# Tuning a minibinder against flagellar FliJ

The target was the bacterial flagellar protein FliJ.

Target sequence: MRRFRFPLEDLLKVRRVEEQQAERQLHQAQERLREREDALAQLIDQQQAAMRQLRQLLAEHTPPEDLLLAVQRLDLLGRQRRLAEAQVAQAQQEVNEKLVAYRECRRRRELLEDLREKAWRQWLAEFLREEQAHADERALRDFAVANTEGV

Starting minibinder sequence: MKKKEKKEIEELVESFEKRRYQVLSYFRNLGLSDELIKKMKKKVKKDLKKVEKSSVSLEEAYEDLHRAFQAFIQELMDIVEEKKKKKKKK

Predicted complex (target, then binder):
Amino acid sequence: MRRFRFPLEDLLKVRRVEEQQAERQLHQAQERLREREDALAQLIDQQQAAMRQLRQLLAEHTPPEDLLLAVQRLDLLGRQRRLAEAQVAQAQQEVNEKLVAYRECRRRRELLEDLREKAWRQWLAEFLREEQAHADERALRDFAVANTEGV
Amino acid sequence: MKKKEKKEIEELVESFEKRRYQVLSYFRNLGLSDELIKKMKKKVKKDLKKVEKSSVSLEEAYEDLHRAFQAFIQELMDIVEEKKKKKKKK
Repeated sequence: MRRFRFPLEDLLKVRRVEEQQAERQLHQAQERLREREDALAQLIDQQQAAMRQLRQLLAEHTPPEDLLLAVQRLDLLGRQRRLAEAQVAQAQQEVNEKLVAYRECRRRRELLEDLREKAWRQWLAEFLREEQAHADERALRDFAVANTEGV
Repeated sequence: MKKKEKKEIEELVESFEKRRYQVLSYFRNLGLSDELIKKMKKKVKKDLKKVEKSSVSLEEAYEDLHRAFQAFIQELMDIVEEKKKKKKKK
């Protein structure tokens, strides 16, 4: 039996694996970004709560030392928030880099898939032409045999 | 007003000046510009001279300085919150 064989089949298999690996790396980078965004959101919430607490202290006759401690806490949260914002920016940059790499791997795989599809159609058309030729040859042989027995 | 009490008021004013500068340094990390911080430092000196000149006693000076310190922190919080509102609109 005649079988379809794509000359670049092994390369296509490699490109599929490379695309899958790039996709996994992209998903991992997206998860790291989410973790950094969640950490930033928690710091923003803590900062807002600390601001409300300080406003409550200001509505009272609060010793200056306690006010300084509350302001110092806001300073610490502000510094932590700046660091978390930088970590989000770094994680976002990693996602962007992995996305570019994934899109390139997808493009390379799609190119070979298109070539494989074209090769398959060409092989099928040739296979069908050969099957018609064999059927025609068989009919001619059967006709010739039938005619020689009448004599 | 006794000479001793006047000196004590001057020391109290200096103490609150240091506290206000400390507060300004902390608020720098909350988004205040260097230009605004310089303006607020000038305001601190002006405000404290006013309290020093108007105070009749050490107790009155402390209460005025304390009230002004709380108002100062409140003003800085309002500035930070106003900047957050403008940033959120963009």

Every structure and effect on binding described here was computed by a prediction model, not measured in a lab.

## Helix 3 and the end of helix 1

The first mutant was E8I+Q70K. The binder's E8, on helix 1, had no lasting contact with FliJ. Its Q70, on helix 3, rested against target L58 and L67 and hydrogen-bonded to the backbone of L58 and E60. Placed in the starting design, the pair left predicted binding about where it was. I8 made no contact either, and K70 kept everything but the L58 hydrogen bond, suggesting that lysine's long chain could stand in for glutamine's.

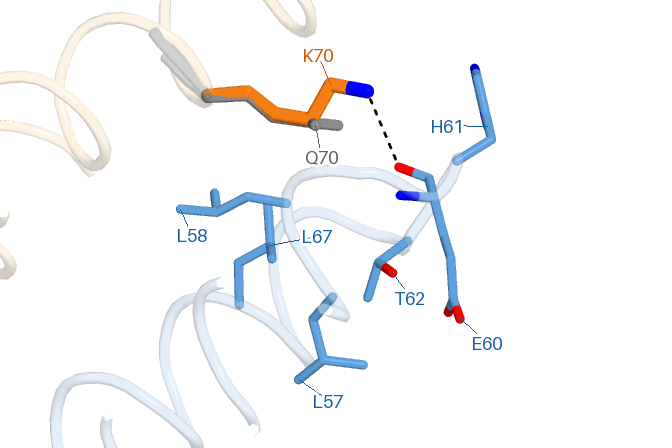
Q70K near target L58, E60 and L67, with the old side chain in gray, the new one in orange and target residues in blue. Each close-up shows one of several predicted models, with close polar atoms joined by dashes; the text follows the consensus of the predictions, so the two can differ.

L30D+Q74F changed a leucine that lay against target L74 and a glutamine that grazed target R55 and L58. The model classed this mutant as affinity-neutral, so the starting design remained the running best. D30 formed a salt bridge with target R82 and F74 settled against target L58, while the binder's N29 lost touch with target R79. Gains and losses may have cancelled.

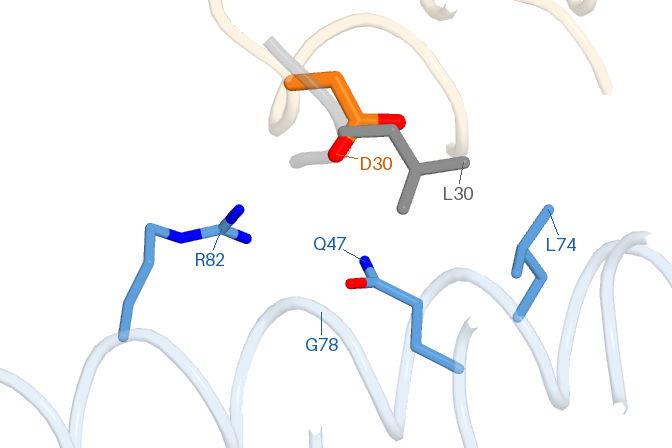
L30D beside target Q47, L74, G78 and R82.

Next came V23G+Y62W+E81L. The binder's V23 had brushed target L68 and V71, and its Y62 had brushed target P64. E81 had leaned on target M51 and formed a salt bridge with R55. Predicted binding was far worse than that of the running best. The model could not place the mutant with confidence, leaving no contacts to read. The lost charge pair, a helix-weakening glycine and a bulky tryptophan were all plausible causes.

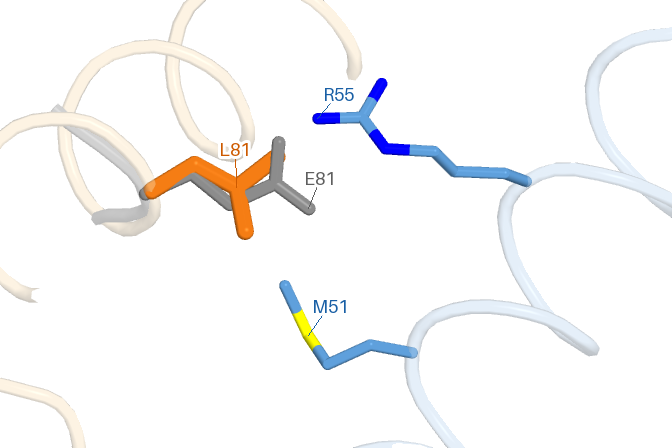
E81L laid onto the earlier design's pose, next to target M51 and R55.

Y26S+Q70K+K84M combined the lysine at position 70 with two new mutations. The binder's Y26 had stretched across target V71, Q72 and D75, and its K84 had sat near another positive charge, target R81. Together the mutations shifted predicted binding favorably, and this mutant became the running best.

Of the tyrosine's three partners, S26 kept only D75. K70 behaved as before, M84 lay against target M51, and the binder's H66 lost a hydrogen bond to target H61. Trading charge repulsion for a nonpolar contact at position 84 was a plausible benefit. Since Q70K had appeared in a neutral mutant, Y26S and K84M were the likelier contributors, though neither was tested alone.

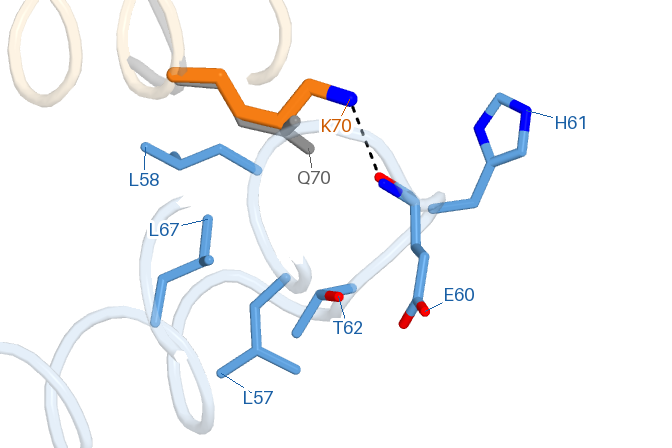
Q70K among target L58, E60, H61 and L67.

## The hydrophobic patch around target L58 and L67

I73A+D78K altered an isoleucine nestled among target L54, L58, L67 and V71, and an aspartate that paired with target R55. The prediction classed it as strongly affinity-reducing, and no reliable bound arrangement emerged. Alanine probably left a gap in the hydrophobic patch, while lysine would have put a positive charge beside the arginine. Either might have been enough.

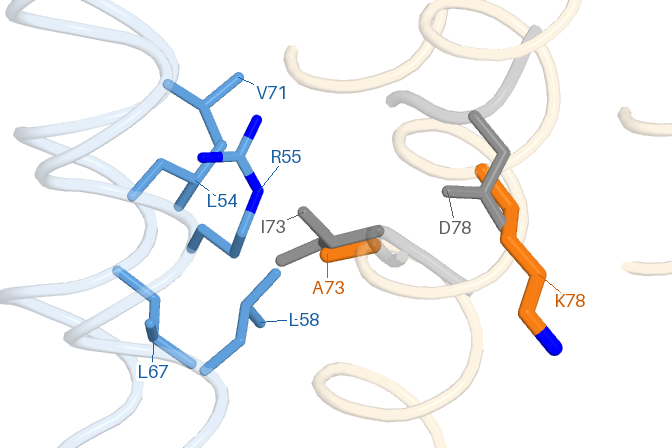
I73A+D78K with target L54, R55, L58, L67 and V71.

I73Q+Q74R changed the same isoleucine along with its neighbor, which only skimmed target R55 and L58. Modelled binding was far worse than that of the running best, and the binder's placement was again uncertain. A polar amide is costly to bury among leucines, and the new arginine may have repelled target R55. Both mutants at position 73 were consistent with a need for nonpolar bulk there.

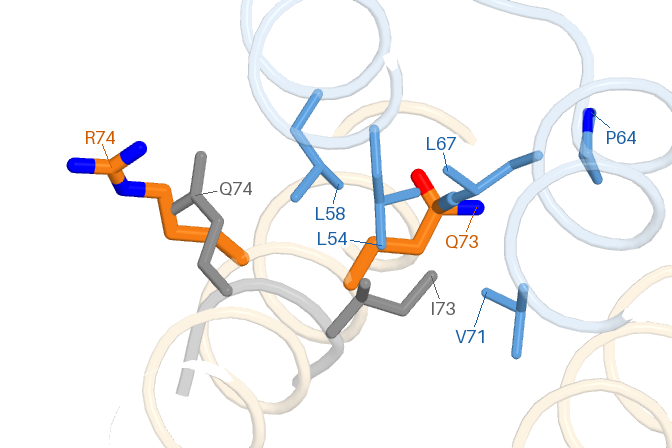
I73Q+Q74R facing target L54, L58, L67 and V71.

## Along the interface, from target M51 to V71

In F27M+F69L+E81D, the binder's F27 had contacted target V71, its F69 had covered target P64 and L67, and its E81 had engaged target M51 and R55. Put into the running best, the trio shifted predicted binding sharply for the worse.

M27 hardly reached V71, L69 kept only P64, and D81 held the salt bridge but lost M51. The binder's K70 and M84 also came away from target L67 and M51, respectively. Each swap looked conservative, but three smaller side chains together seemed to thin the packing across the interface.

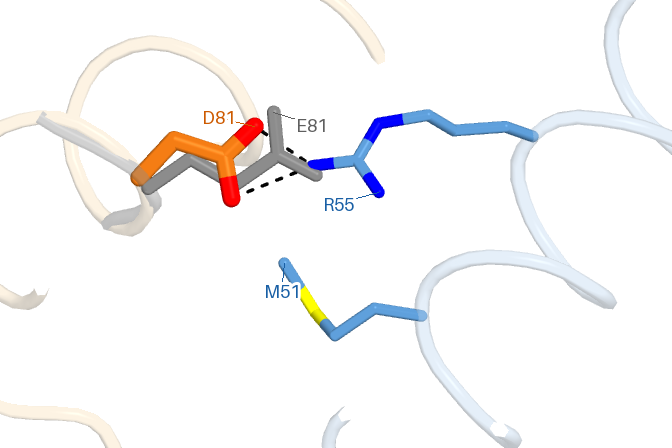
E81D beside target M51 and R55.

F16V+R19L replaced two helix 1 residues that rested on target P64, with the arginine also forming a salt bridge to target E65. This mutant was computed to be strongly affinity-reducing. V16 made no lasting contact and L19 only grazed target P64 and L68, although K70 gained a hydrogen bond to the backbone of target L58. Uncovering the proline and removing the charge pair probably outweighed that gain.

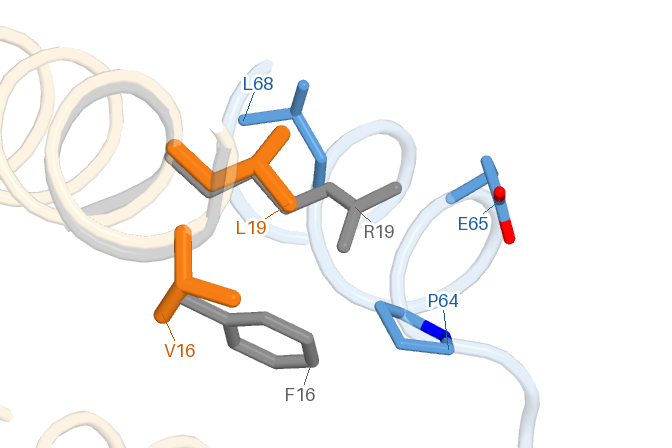
F16V+R19L near target P64, E65 and L68.

F16M+K70Y+E81W spanned three sites: F16 on target P64, K70 against target L58, L67 and the E60 backbone, and E81 at target M51 and R55. Expected binding fell far below that of the running best. With no trustworthy model of the complex, the cause stayed open. Two large rings may have been hard to accommodate, and tryptophan could not replace glutamate's charge.

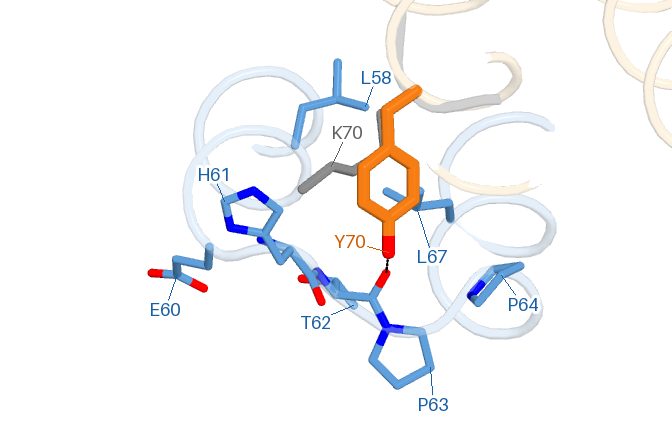
K70Y with target L58, L67 and the stretch from E60 to P64.

F69Q+K70L+M77V removed the ring over target P64 and L67, the neighboring lysine, and a methionine lying across target M51, L54 and R55. These mutations moved predicted binding a long way in the unfavorable direction.

V77 kept all three of the methionine's partners. L70 touched target L58, H61 and L67 but lacked the hydrogen bond to E60. Q69 had no stable contact, and the binder's M84 lost target M51. The missing ring was a reasonable suspect, though the other changes could have contributed.

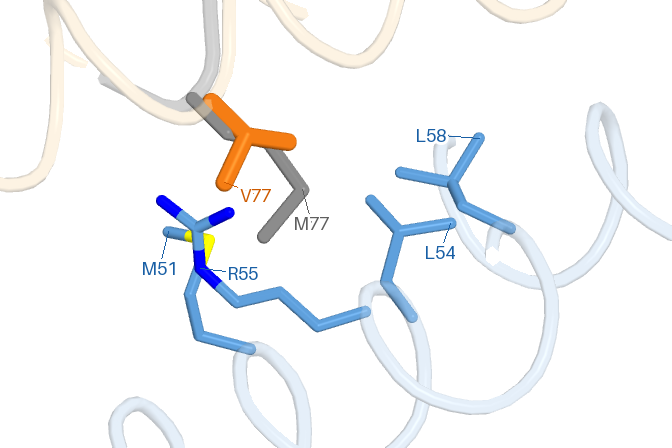
M77V against target M51, L54, R55 and L58.

## Helix 1 over target P64, L68 and V71

Q22F+F27H changed a glutamine resting on target L68 and the phenylalanine on target V71. The model put this mutant in the affinity-reducing class. F22 reached both L68 and Q72 on the target, and H27 still met V71, but the binder's L30 lost target L74. Histidine's polar ring may have suited the valine less well, even with the contact preserved.

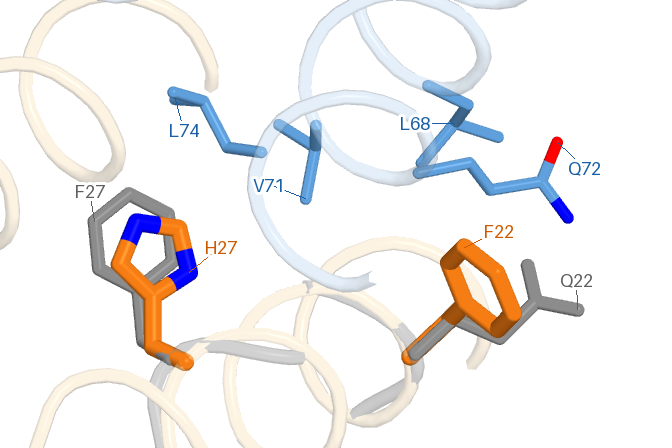
Q22F+F27H alongside target L68, V71, Q72 and L74.

F16S+F27L+Y62F altered three binder aromatics: F16 on target P64, F27 on target V71, and Y62 at the fringe of the same proline. Predicted binding was worse than that of the running best. L27 retained V71, but neither S16 nor F62 held a contact. The binder's K70 lost target L67, and its M77 exchanged target R55 for L74. Reduced cover for the proline was again a possible explanation.

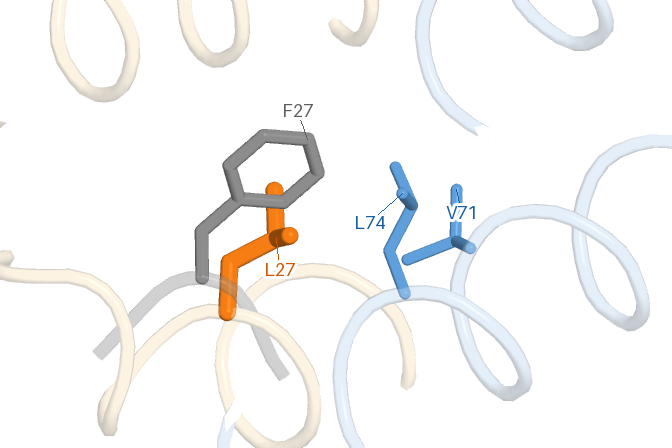
F27L next to target V71 and L74.

## The rim and the surfaces around it

Q74T+V80L involved two helix 3 residues: Q74, which skimmed target R55 and L58, and V80, which sat against target M51. Added to the running best, the pair shifted computed binding favorably, and both mutations were carried forward.

T74 still only skimmed the same residues, L80 lightly touched target M51 and L74, and the binder's L30 picked up target D75. These small changes did not clearly explain the result. Leucine favors helices more than valine does, which may have helped.

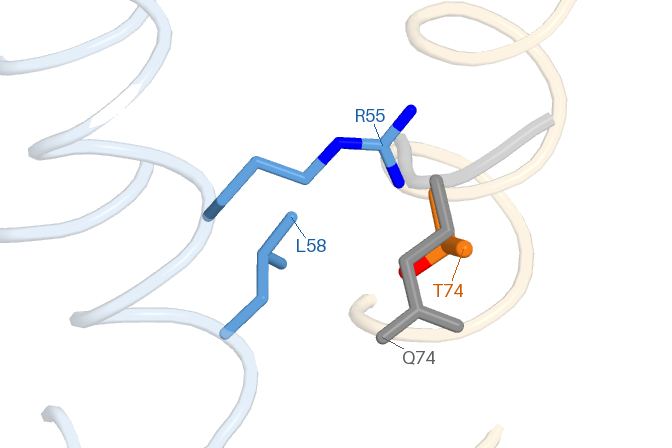
Q74T near target R55 and L58.

S15Q+K89A changed two binder residues with no persistent contact with FliJ. Against the new running best, it was predicted to be affinity-neutral and was not kept. Neither replacement engaged the target, which probably accounted for the lack of effect.

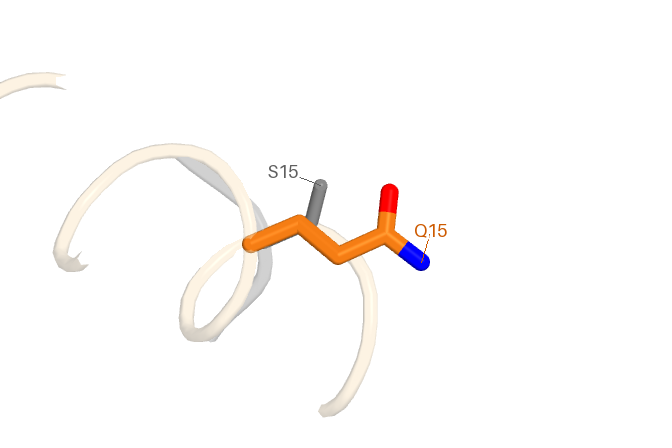
S15Q, with no target residue near enough to draw.

F16H+L80V+E81A replaced the ring on target P64, restored valine where leucine brushed target M51 and L74, and removed the glutamate at target M51 and R55. Modelled binding was weaker than that of the running best.

H16 still lay on the proline, while V80 grazed M51 and A81 grazed R55. The binder's L30 and Y62 lost their contacts with target D75 and P64, respectively. The missing salt bridge was a likely factor, so the result could not establish the value of leucine at position 80.

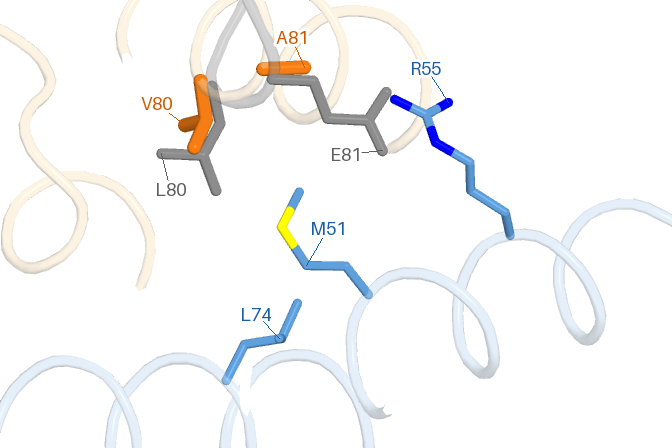
L80V+E81A with target M51, R55 and L74.

L12Q+E59K+K85A changed three binder residues that had no regular partner on the target. In the running best, they left predicted binding essentially unchanged. The new side chains found no partners either, suggesting that even a charge reversal could be tolerated away from the contact surface.

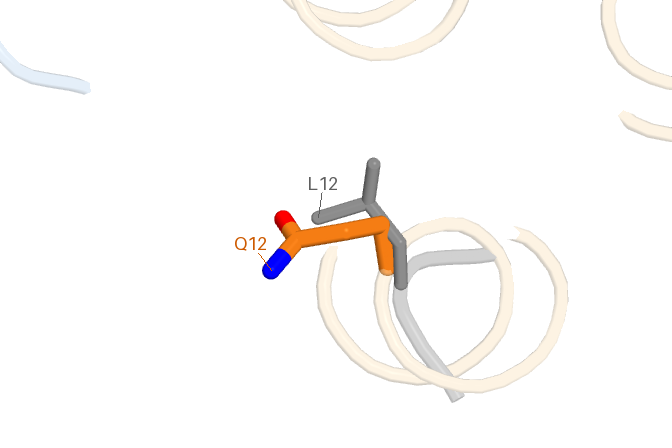
L12Q on the binder, with no target residue in drawing range.

## The face toward target L67, and beyond its edge

V23Y+F69V exchanged a valine on target V71 for a ring, and the ring on target P64 and L67 for a valine. The prediction classed the exchange as affinity-reducing.

Y23 contacted target L67, L68 and V71 and hydrogen-bonded to the backbone of P64. However, V69 made no lasting contact, and the binder's Y62, K70 and I73 lost target P64, L67 and L54, respectively. Extra bulk on helix 1 apparently could not make up for looser packing along helix 3, and may have contributed to it.

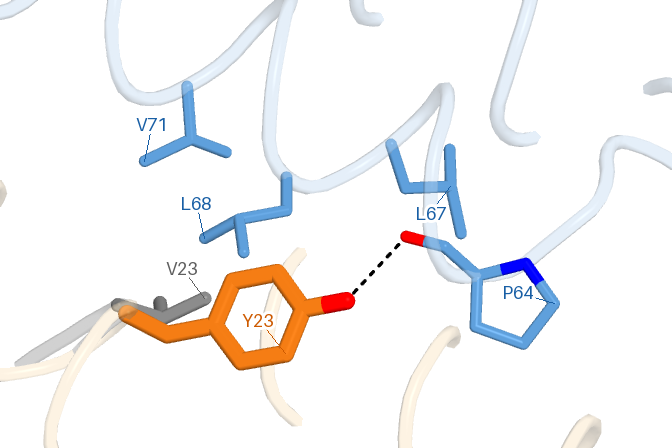
V23Y among target P64, L67, L68 and V71.

L12Q+K41E altered one residue on helix 1 and one on helix 2, neither in sustained contact with FliJ. Predicted binding was on par with that of the running best, which stayed in place. Both replacements remained out of contact, the likely reason they mattered so little.

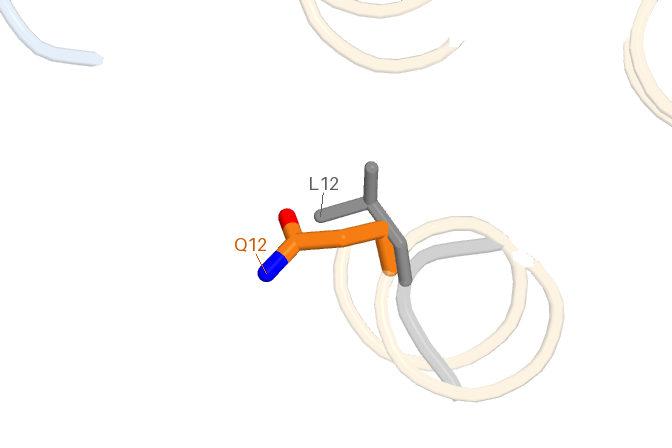
A close view of L12Q, with no target residue close enough to show.

## What FliJ wants from a binder

The best design overall was the starting sequence with Y26S+Q70K+Q74T+V80L+K84M. It was predicted to bind far better than the start, and its interface was modelled with confidence.

Final sequence: MKKKEKKEIEELVESFEKRRYQVLSSFRNLGLSDELIKKMKKKVKKDLKKVEKSSVSLEEAYEDLHRAFKAFITELMDILEEKMKKKKKK

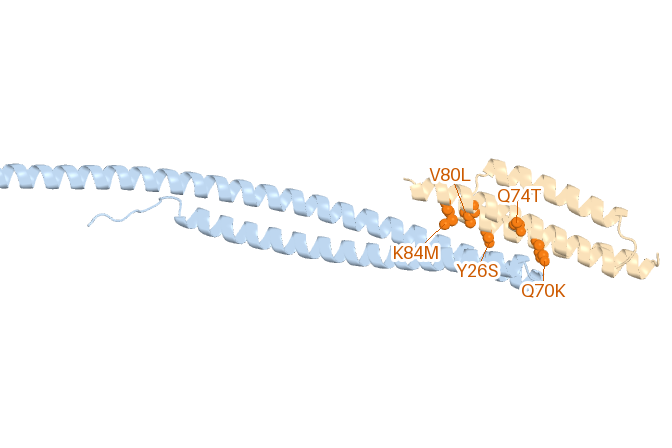
The whole final complex, with FliJ in pale blue, the binder in pale orange and side chains that differ from the start as orange spheres.

The predictions favored a continuous nonpolar ridge along the binder's helix 3: an aromatic F69 over target P64 and L67, a bulky aliphatic I73 among target L54, L58, L67 and V71, and methionines at 77 and 84 against target M51. On helix 1, they favored phenylalanines at 16 and 27, covering target P64 and V71. Because every mutant carried several mutations, these individual preferences remain inferences.

Around that core, the favored design matched the target's polar groups. Its R19 paired with target E65, and its D78 and E81 with target R55. K70 reached the backbone of target L58 and E60, while the small S26 and nearby N29 hydrogen-bonded to target D75.

The predictions argued against shrinking the core side chains or making them polar, giving up the salt bridges, and placing positive charges near the target's arginines. Mutants confined to noncontacting positions made little difference. The predicted gains came from adjusting the edges of the interface while leaving its hydrophobic center intact.